# Shaping an antibody Fv against the RecR Toprim domain

A loop glycine, with no side chain to shield its backbone, marked the site studied here on the Toprim domain of recombination protein RecR from Azorhizobium caulinodans. Around it lay leucines and prolines that offered nonpolar surface, interspersed with negatively charged aspartates.

Target sequence: SVLVVVAEVADLWALERANAINAKYHVLGGVLSPLDGVGPDDLNLTKLVERVGAGGVNEVILALGATVDAQTTAHYVTDLLRETGVKVTRLAHGVP

Starting antibody Fv: VH: EVTLKESGPALVKPTQTLTLTCTFSGFSLSDSKVAVGWIRQPPGKALEWLANIYGSDKKLYNPSLKNRLTISKDTSKNQVVLTMTNMDPVDTATYYCARMSESNTDVWGQGTMVTVSS VL: DIQMTQSPSSLSASVGDRVTITCLASEDIIGYLAWYQQKPGKAPKLLIYAASTLQSGVPSRFSGSGSGTDYTLTISSLQPEDFATYYCQQYLSYPYTFGGGTKVEIK

Structure prediction before any mutation:
Amino acid sequence: SVLVVVAEVADLWALERANAINAKYHVLGGVLSPLDGVGPDDLNLTKLVERVGAGGVNEVILALGATVDAQTTAHYVTDLLRETGVKVTRLAHGVP
Amino acid sequence: EVTLKESGPALVKPTQTLTLTCTFSGFSLSDSKVAVGWIRQPPGKALEWLANIYGSDKKLYNPSLKNRLTISKDTSKNQVVLTMTNMDPVDTATYYCARMSESNTDVWGQGTMVTVSS
Amino acid sequence: DIQMTQSPSSLSASVGDRVTITCLASEDIIGYLAWYQQKPGKAPKLLIYAASTLQSGVPSRFSGSGSGTDYTLTISSLQPEDFATYYCQQYLSYPYTFGGGTKVEIK
Repeated sequence: SVLVVVAEVADLWALERANAINAKYHVLGGVLSPLDGVGPDDLNLTKLVERVGAGGVNEVILALGATVDAQTTAHYVTDLLRETGVKVTRLAHGVP
Repeated sequence: EVTLKESGPALVKPTQTLTLTCTFSGFSLSDSKVAVGWIRQPPGKALEWLANIYGSDKKLYNPSLKNRLTISKDTSKNQVVLTMTNMDPVDTATYYCARMSESNTDVWGQGTMVTVSS
Repeated sequence: DIQMTQSPSSLSASVGDRVTITCLASEDIIGYLAWYQQKPGKAPKLLIYAASTLQSGVPSRFSGSGSGTDYTLTISSLQPEDFATYYCQQYLSYPYTFGGGTKVEIK
């Protein structure tokens, strides 16, 4: 199955309206942001790694946004998931 | 022009509470995308981050000092206050307040030397 | 905590020399790395942030590079005003730790 990773719950709602078939969602609760004091421990990353590691996820799509912080977060999550072997697709543009 | 200046006692006795005030100008901590932090430097030693306070009123503390530190702000006075309890001679250092912006910690105060001794 | 190991702890160099200072993080910090210059009795001054972005007003002879855990500050042609102590700092995850410093001295 496909797991779509979004930054906020509102992004989940926007994607739900697109009626993605066989997609499940993971909400990080933000993006890495030094200026807002948001580091890796403030994001729902441990549960993401557990979900992917438990199997049944064929692809992870990172839909985190186009900002520098969002792109940095996408890079961080890609590296975090590297040893799981899952296919990671990161969007260069934000969720419309 | 952005400036920050630290004020507080130069001498503190062991076990006392240190209160430092950072007075700044040229920016505001109301809802802005800036933060103010405290960093200290013992004589001849490396820098150590202590705490940040953000425009959102979020507060972060160095975990090694978390039970000793309190940071607060008064946005109407352009001030940030740091308190540090149970001072010890090992806490002798120059204490800096600094602004964090999109380019990280971009403006520093001149620092204030705090000596902890009997 | 993410530890920052800075090397060398000191070096001697002449005006005009190319100087390289390294900073090693104990974990991937994904470019959330800043470099500071500090002269005796003065507050630190930001030189580089985001690993490679030059702070406004900083001379172009300063540059930063690296990724992951390995980062480098380079001064392409050392000037008299560059003799100072340099610190790296990671700002990915609190506590926002600094390296031990590199003192650059006149040879």

All structures and outcomes below were computed by a predictive model, not measured, and real binding may differ. The prefixes H: and L: mark the binder's heavy and light chains, and residues without a prefix belong to the target. Numbering runs sequentially along each chain. Each variant was made from, and compared with, the best design so far, called the baseline.

In the starting model, H:Y54 of CDR-H2 lay across L35, D36 and G37, H:K58 hydrogen-bonded to the G37 backbone, and H:L60 rested against the same glycine. In CDR-L1, L:I30 met T72 and Y76, L:Y32 covered L32, P34 and T72, and L:D28 sat near the like charge of D79. From CDR-L3, L:Y91 contacted P34, while L:L92 reached L32 and P40.

## 1. H:S101F and L:Y32W

With H:S101F and L:Y32W, predicted affinity fell sharply. H:S101 in CDR-H3 had only grazed L35, whereas L:Y32 had fitted against L32, P34 and T72. The variant could not be placed reliably, so its contacts were unknown. Both mutations added bulk, making crowding plausible, but neither could be blamed alone.

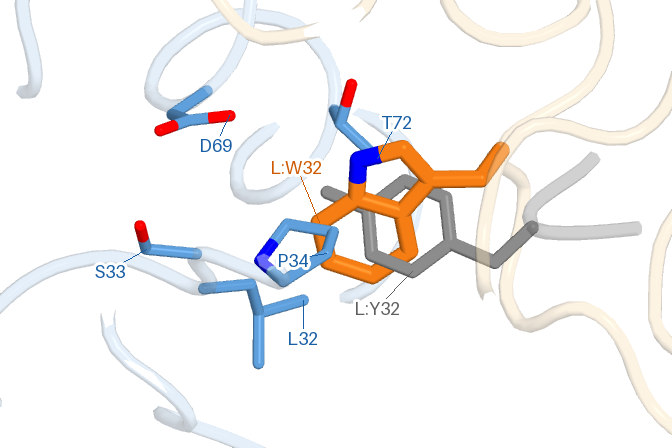
L:Y32W beside target L32, P34, D69 and T72, with the old side chain gray, the new one orange and the target residues blue. Here and below, any dashes link polar atoms that lie close in one sampled model; the text counts only contacts that most of the models share.

## 2. H:K33Y, H:L60N and H:E102Y

The combination of H:K33Y, H:L60N and H:E102Y was expected to reduce affinity. Previously H:K33 and H:E102 had brushed L35, and H:L60 had contacted G37. Now the Fv adopted a different pose: H:Y33 met I61, T89 and L91, H:N60 hydrogen-bonded to N19, and H:Y102 lay against L15, L91 and H93, with a hydrogen bond to the histidine. The tyrosines may have favored another largely nonpolar patch, but an attractive set of new contacts did not amount to a better interface.

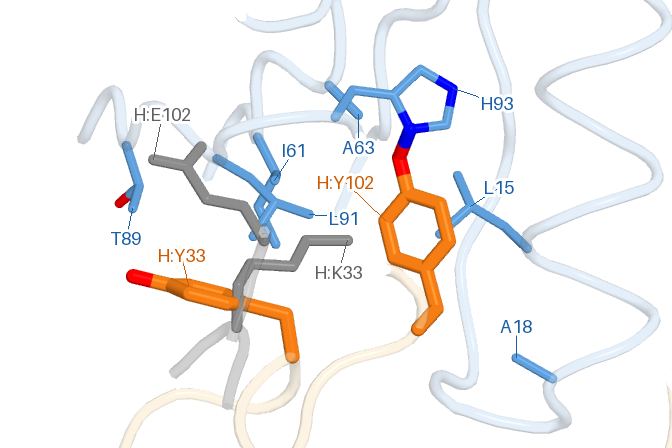
H:E102Y and H:K33Y among target L15, I61, T89, L91 and H93, with the baseline superposed on the variant's pose.

## 3. H:S101G and H:N104G

Two mutations in CDR-H3, H:S101G and H:N104G, lowered predicted affinity. Position H:101 still skimmed L35, and H:104 still had no steady partner. Nearby, H:M100 gained packing against P34 and H:E102 against L35, so the contacts did not explain the decline. Glycines can make a loop more costly to order, which was one possible reason.

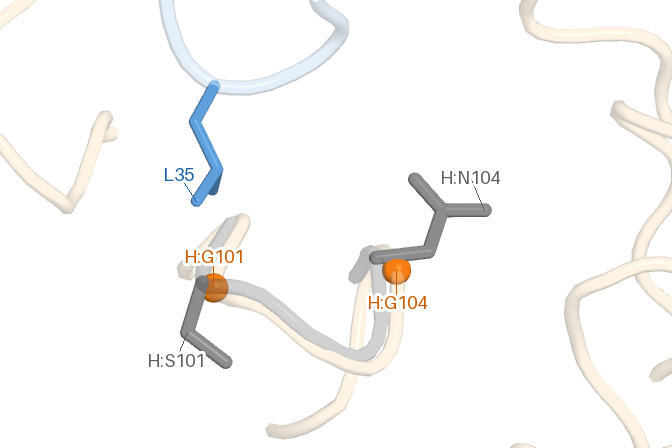
H:S101G and H:N104G, shown with target L35.

## 4. H:K33I, L:Y32Q and L:Y91V

Predicted affinity fell steeply with H:K33I, L:Y32Q and L:Y91V. In the baseline, H:K33 had made only marginal contact with L35, but both tyrosines had pressed against P34. No dependable pose emerged for the variant. Aromatic faces pair well with proline rings, so losing both tyrosines was a reasonable explanation, though their effect was not isolated.

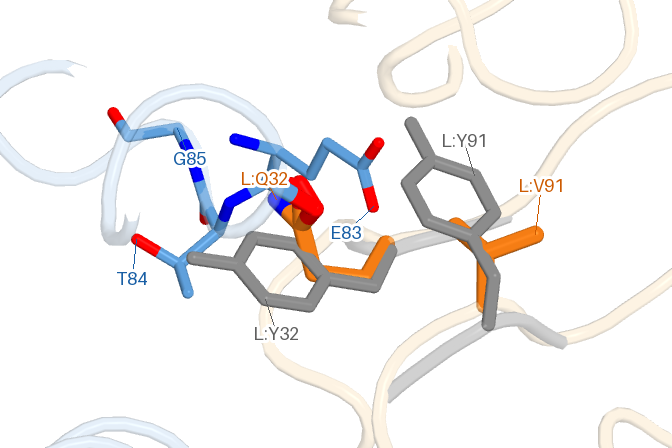
L:Y32Q and L:Y91V with target E83, T84 and G85, the baseline overlaid on the variant's pose.

## 5. H:K33N and L:L92Y

Together, H:K33N and L:L92Y were expected to reduce affinity greatly. The first removed a positive charge near L35. The second put a hydroxyl-bearing ring where leucine had contacted the nonpolar L32 and P40. Burying a hydroxyl without a partner is costly, but the modelled complex was too uncertain to show whether that had happened.

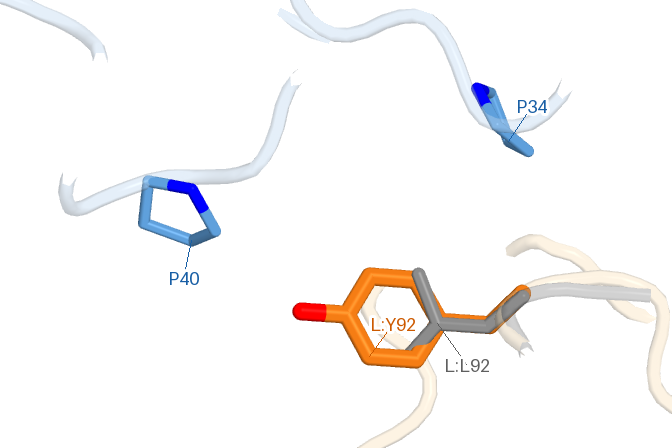
L:L92Y with target P34 and P40, the baseline superposed on the variant's pose.

## 6. L:Y32F and L:Y96S

The pair L:Y32F and L:Y96S brought a large fall in predicted affinity. Position L:32, which had faced L32, P34 and T72, lost only its hydroxyl, while L:96 lost a whole ring that had scarcely reached G37. The variant had no reliable placement. The end of CDR-L3 often helps seat the two variable domains together, so the damage may have been partly internal to the Fv.

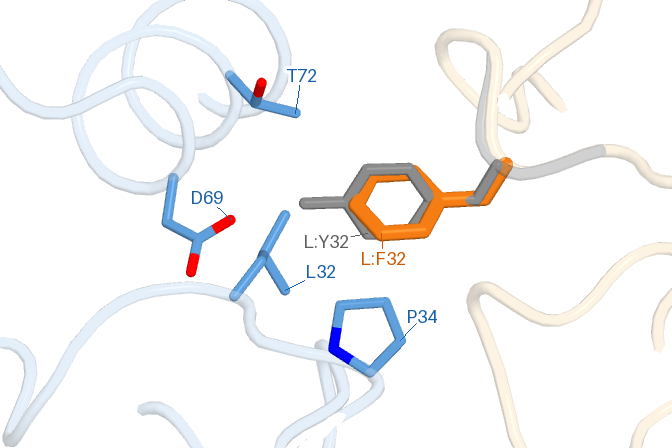
L:Y32F beside target L32, P34, D69 and T72.

## 7. H:L60R, H:M100L and L:L92F

Predicted affinity rose with H:L60R, H:M100L and L:L92F, and all three were carried forward in a new baseline. Where H:L60 had simply rested on G37, H:R60 hydrogen-bonded to its backbone and formed a salt bridge with D42. Arginine's long, positively charged side chain suits a site where an accessible backbone lies near a carboxylate.

L:F92 kept the contacts with L32 and P40 and extended to Y76, while H:L100 touched L35 only lightly. Elsewhere, H:K58 and L:Y94 settled against G37, and L:S93 against P40. The arginine and phenylalanine seemed the likeliest contributors, although no mutation was tested alone.

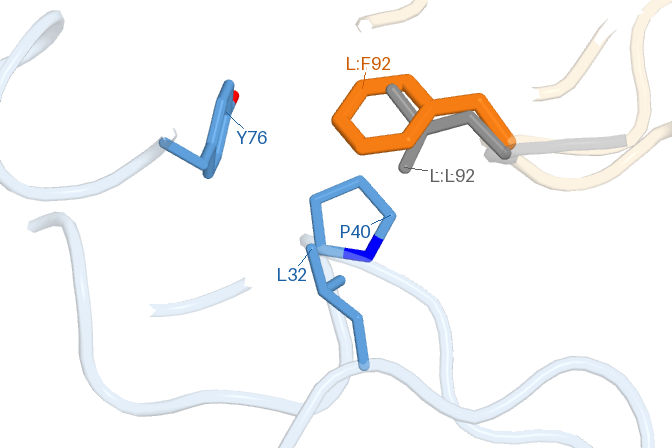
L:L92F with target L32, P40 and Y76.

## 8. H:K33R and L:Y96W

Introducing H:K33R and L:Y96W left predicted affinity about the same, and the baseline was retained. Both larger side chains turned glancing contacts into packing, H:R33 with L35 and L:W96 with P34. However, H:K58 lost its packing against G37. The site apparently had room for these residues, but closer contact gave no net benefit.

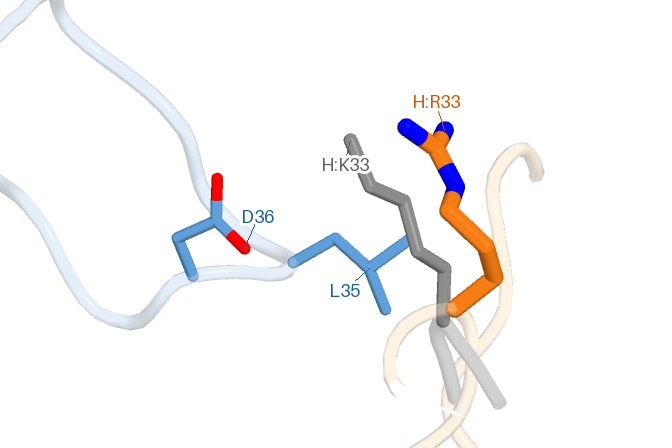
H:K33R beside target L35 and D36.

## 9. H:Y54F and L:Y94A

Predicted affinity hardly moved with H:Y54F and L:Y94A, which were not kept. H:F54 covered L35, D36 and G37 as tyrosine had, suggesting that the ring mattered more than the hydroxyl. L:A94 no longer reached G37, and the backbone hydrogen bond of H:K58 moved from G37 to D36. That neighboring partner may have helped the interface absorb the changes.

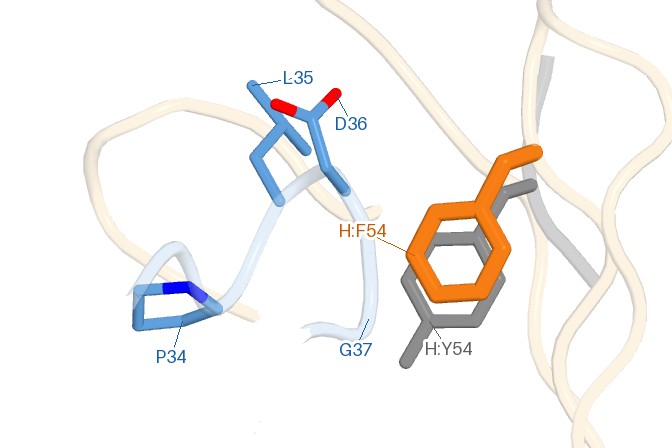
H:Y54F with target P34, L35, D36 and G37.

## 10. H:R60Y and H:L100T

The mutations H:R60Y and H:L100T were expected to reduce affinity severely. Tyrosine could not reproduce the salt bridge to D42, and threonine put a shorter, more polar side chain where leucine had grazed L35. With no trustworthy pose, new contacts could not be assigned. The result was consistent with an anchoring role for H:R60, although H:L100T may also have contributed.

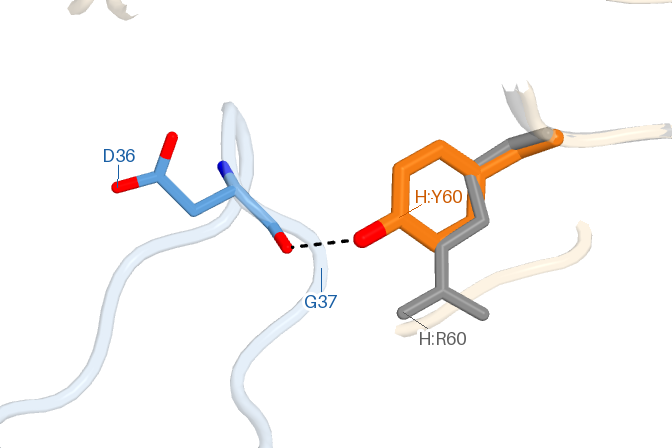
H:R60Y with target D36 and G37, the baseline overlaid on the variant's pose.

## 11. H:K33W, H:E102L and L:F92Y

When H:K33W, H:E102L and L:F92Y were combined, predicted affinity fell far below the baseline. Two charged residues at the edge of L35 became hydrophobic, and the ring facing L32, P40 and Y76 acquired a hydroxyl. The model could not position this Fv with confidence. As in variant 5, tyrosine at L:92 may have suited the patch poorly, but both variants also replaced H:K33, leaving the cause unresolved.

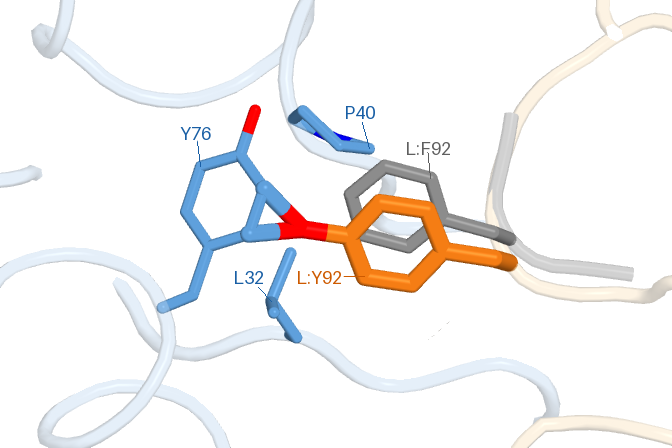
L:F92Y beside target L32, P40 and Y76.

## 12. L:F92M and L:Y94G

Making L:F92M and L:Y94G in CDR-L3 was expected to reduce affinity. Methionine retained P40 but gave up L32 and Y76, and glycine lost the contact with G37. Packing by L:S93 and H:K58 also disappeared. New hydrogen bonds, from H:K58 to the D36 backbone and from L:Y32 to D69, apparently did not compensate. Since shortening L:94 had been tolerated in variant 9, the likelier causes were the missing phenylalanine ring or the flexibility of glycine.

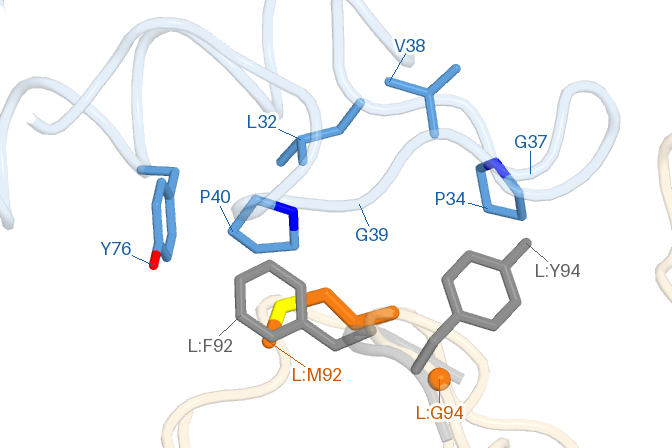
L:F92M and L:Y94G with target L32, G37, P40 and Y76.

## 13. H:Y54M and L:Y91W

A steep drop in predicted affinity followed H:Y54M and L:Y91W. Methionine held only L35 of the stretch that tyrosine had covered, and tryptophan merely brushed P34 and L35 despite its size. The pose shifted, and both basic residues of this contact lost their hydrogen bonds to G37: H:K58 turned to the backbone of D36, and H:R60 to that of P34 and L35. One or both tyrosines probably helped hold the Fv in register.

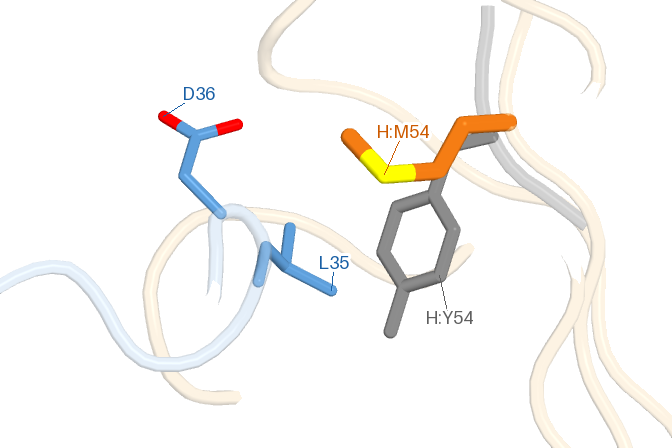
H:Y54M with target L35 and D36, the baseline superposed on the variant's pose.

## 14. H:Y54F and L:Y91Q

Pairing H:Y54F with L:Y91Q was expected to reduce affinity greatly. Yet H:F54 still covered L35, D36 and G37, and L:Q91 still contacted P34. H:K58 switched from G37 to D36, H:E102 gained packing against L35, and L:Y32 hydrogen-bonded to the backbone of target L32.

These contacts alone did not account for the loss, but variant 9 had tolerated both H:Y54F and the lysine switch. That comparison pointed to L:Y91Q, perhaps because a flexible polar amide is a poor substitute for an aromatic face against proline.

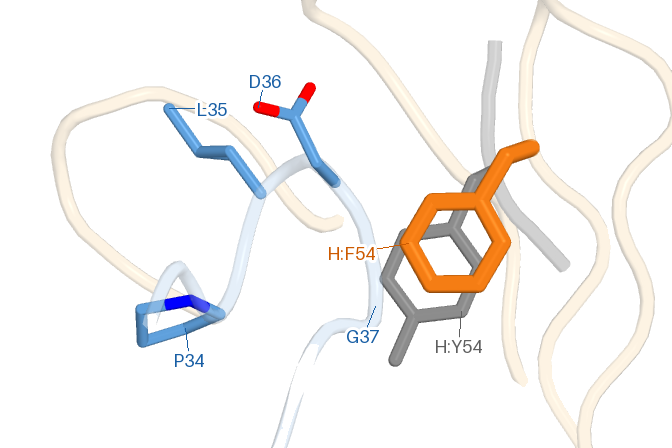
H:Y54F alongside target P34, L35, D36 and G37.

## 15. H:E102V and L:Y94T

With H:E102V and L:Y94T, predicted affinity was essentially unchanged, and the baseline stood. Valine packed against L35, which glutamate had only skimmed, while threonine lost the contact with G37. H:K58 again exchanged G37 for D36, and L:D28 no longer lay close to D79. Small gains and losses may have cancelled.

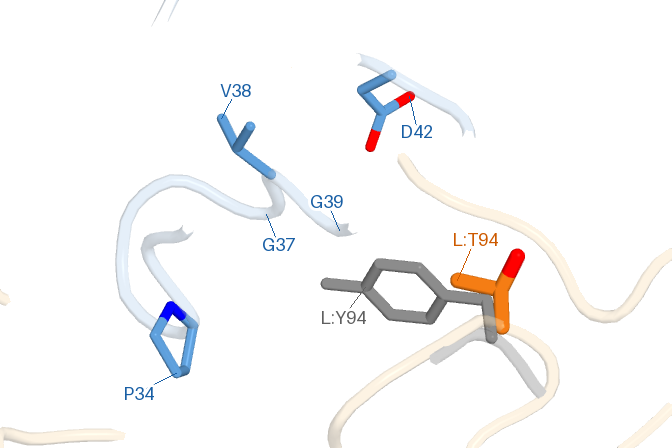
L:Y94T with target G37, V38, G39 and D42.

## 16. H:D31T and H:N104G

Predicted affinity rose slightly with H:D31T and H:N104G, and this variant became the baseline. Neither position had a steady target contact before or after, but H:K33 gained packing against L35. The effect was presumably indirect, through loop shape or one fewer negative charge near an acidic site. H:N104G had also appeared in variant 3, so that earlier decline may have reflected H:S101G or the two glycines together.

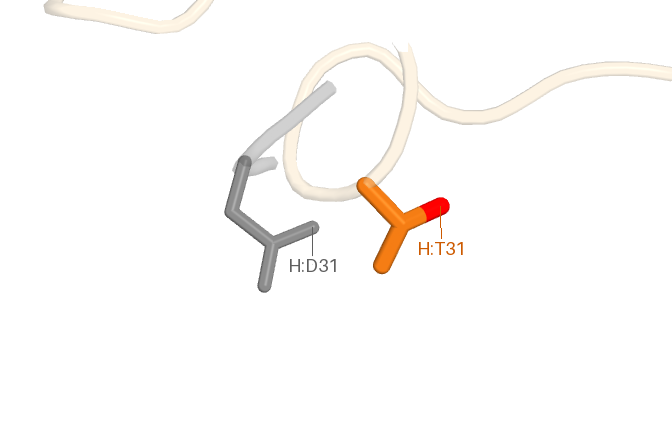
H:D31T, with no target residue near enough to be drawn.

## 17. H:G55T and L:Y94F

The mutations H:G55T and L:Y94F were expected to enhance affinity, and both were kept. Position H:55 made no steady target contact in either form, L:F94 rested against G37 as tyrosine had, and H:K58 lost its packing there. The contacts therefore offered no clear explanation. Threonine might have restrained CDR-H2 beside H:Y54, or phenylalanine might have been easier to bury, but the two effects were not separated.

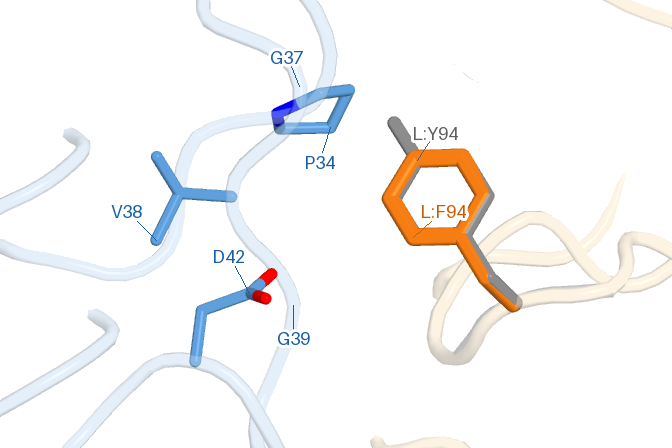
L:Y94F with target P34, G37, V38, G39 and D42.

## The resulting design

Variant 17 was the best overall, with a confidently modelled interface and predicted affinity far above that of the start. It carried H:D31T, H:G55T, H:L60R, H:M100L, H:N104G, L:L92F and L:Y94F.

Final sequence: VH: EVTLKESGPALVKPTQTLTLTCTFSGFSLSTSKVAVGWIRQPPGKALEWLANIYTSDKKRYNPSLKNRLTISKDTSKNQVVLTMTNMDPVDTATYYCARLSESGTDVWGQGTMVTVSS VL: DIQMTQSPSSLSASVGDRVTITCLASEDIIGYLAWYQQKPGKAPKLLIYAASTLQSGVPSRFSGSGSGTDYTLTISSLQPEDFATYYCQQYFSFPYTFGGGTKVEIK

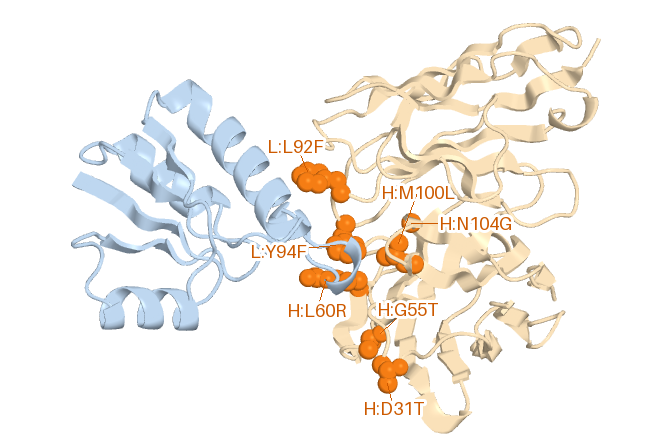
The whole final complex, with the target pale blue, the binder pale orange and side chains that differ from the start as orange spheres.

## What the target asked of a binder

Around G37, the predictions favored long, positively charged side chains beside a flat ring. In the final model, H:R60 linked the G37 backbone to D42, H:K58 hydrogen-bonded to the backbones of D36 and G37, and H:K33 formed a salt bridge with D36. Either tyrosine or phenylalanine served at H:54. L35 was further enclosed by H:K33, H:L100 and H:E102, with arginine tolerated at H:33 and valine at H:102.

On the light chain, the predictions favored aromatic rings against the prolines: L:Y32 and L:Y91 at P34, and L:F92 across L32, P40 and Y76, supported by L:I30 and L:S93. Position L:94 was more permissive, although the best design placed phenylalanine there. Away from direct contact, H:T31, H:T55 and H:G104 accompanied predicted gains.

The models argued against replacing L:Y32, L:Y91 or H:R60, putting tyrosine or methionine at L:92, removing the ring at H:54, or neutralizing H:33. Each warning came from combined mutations and so remained an inference. Overall, the predictions favored positive charge facing the acidic loop and closely fitted rings on its nonpolar flanks, with no general reward for extra bulk.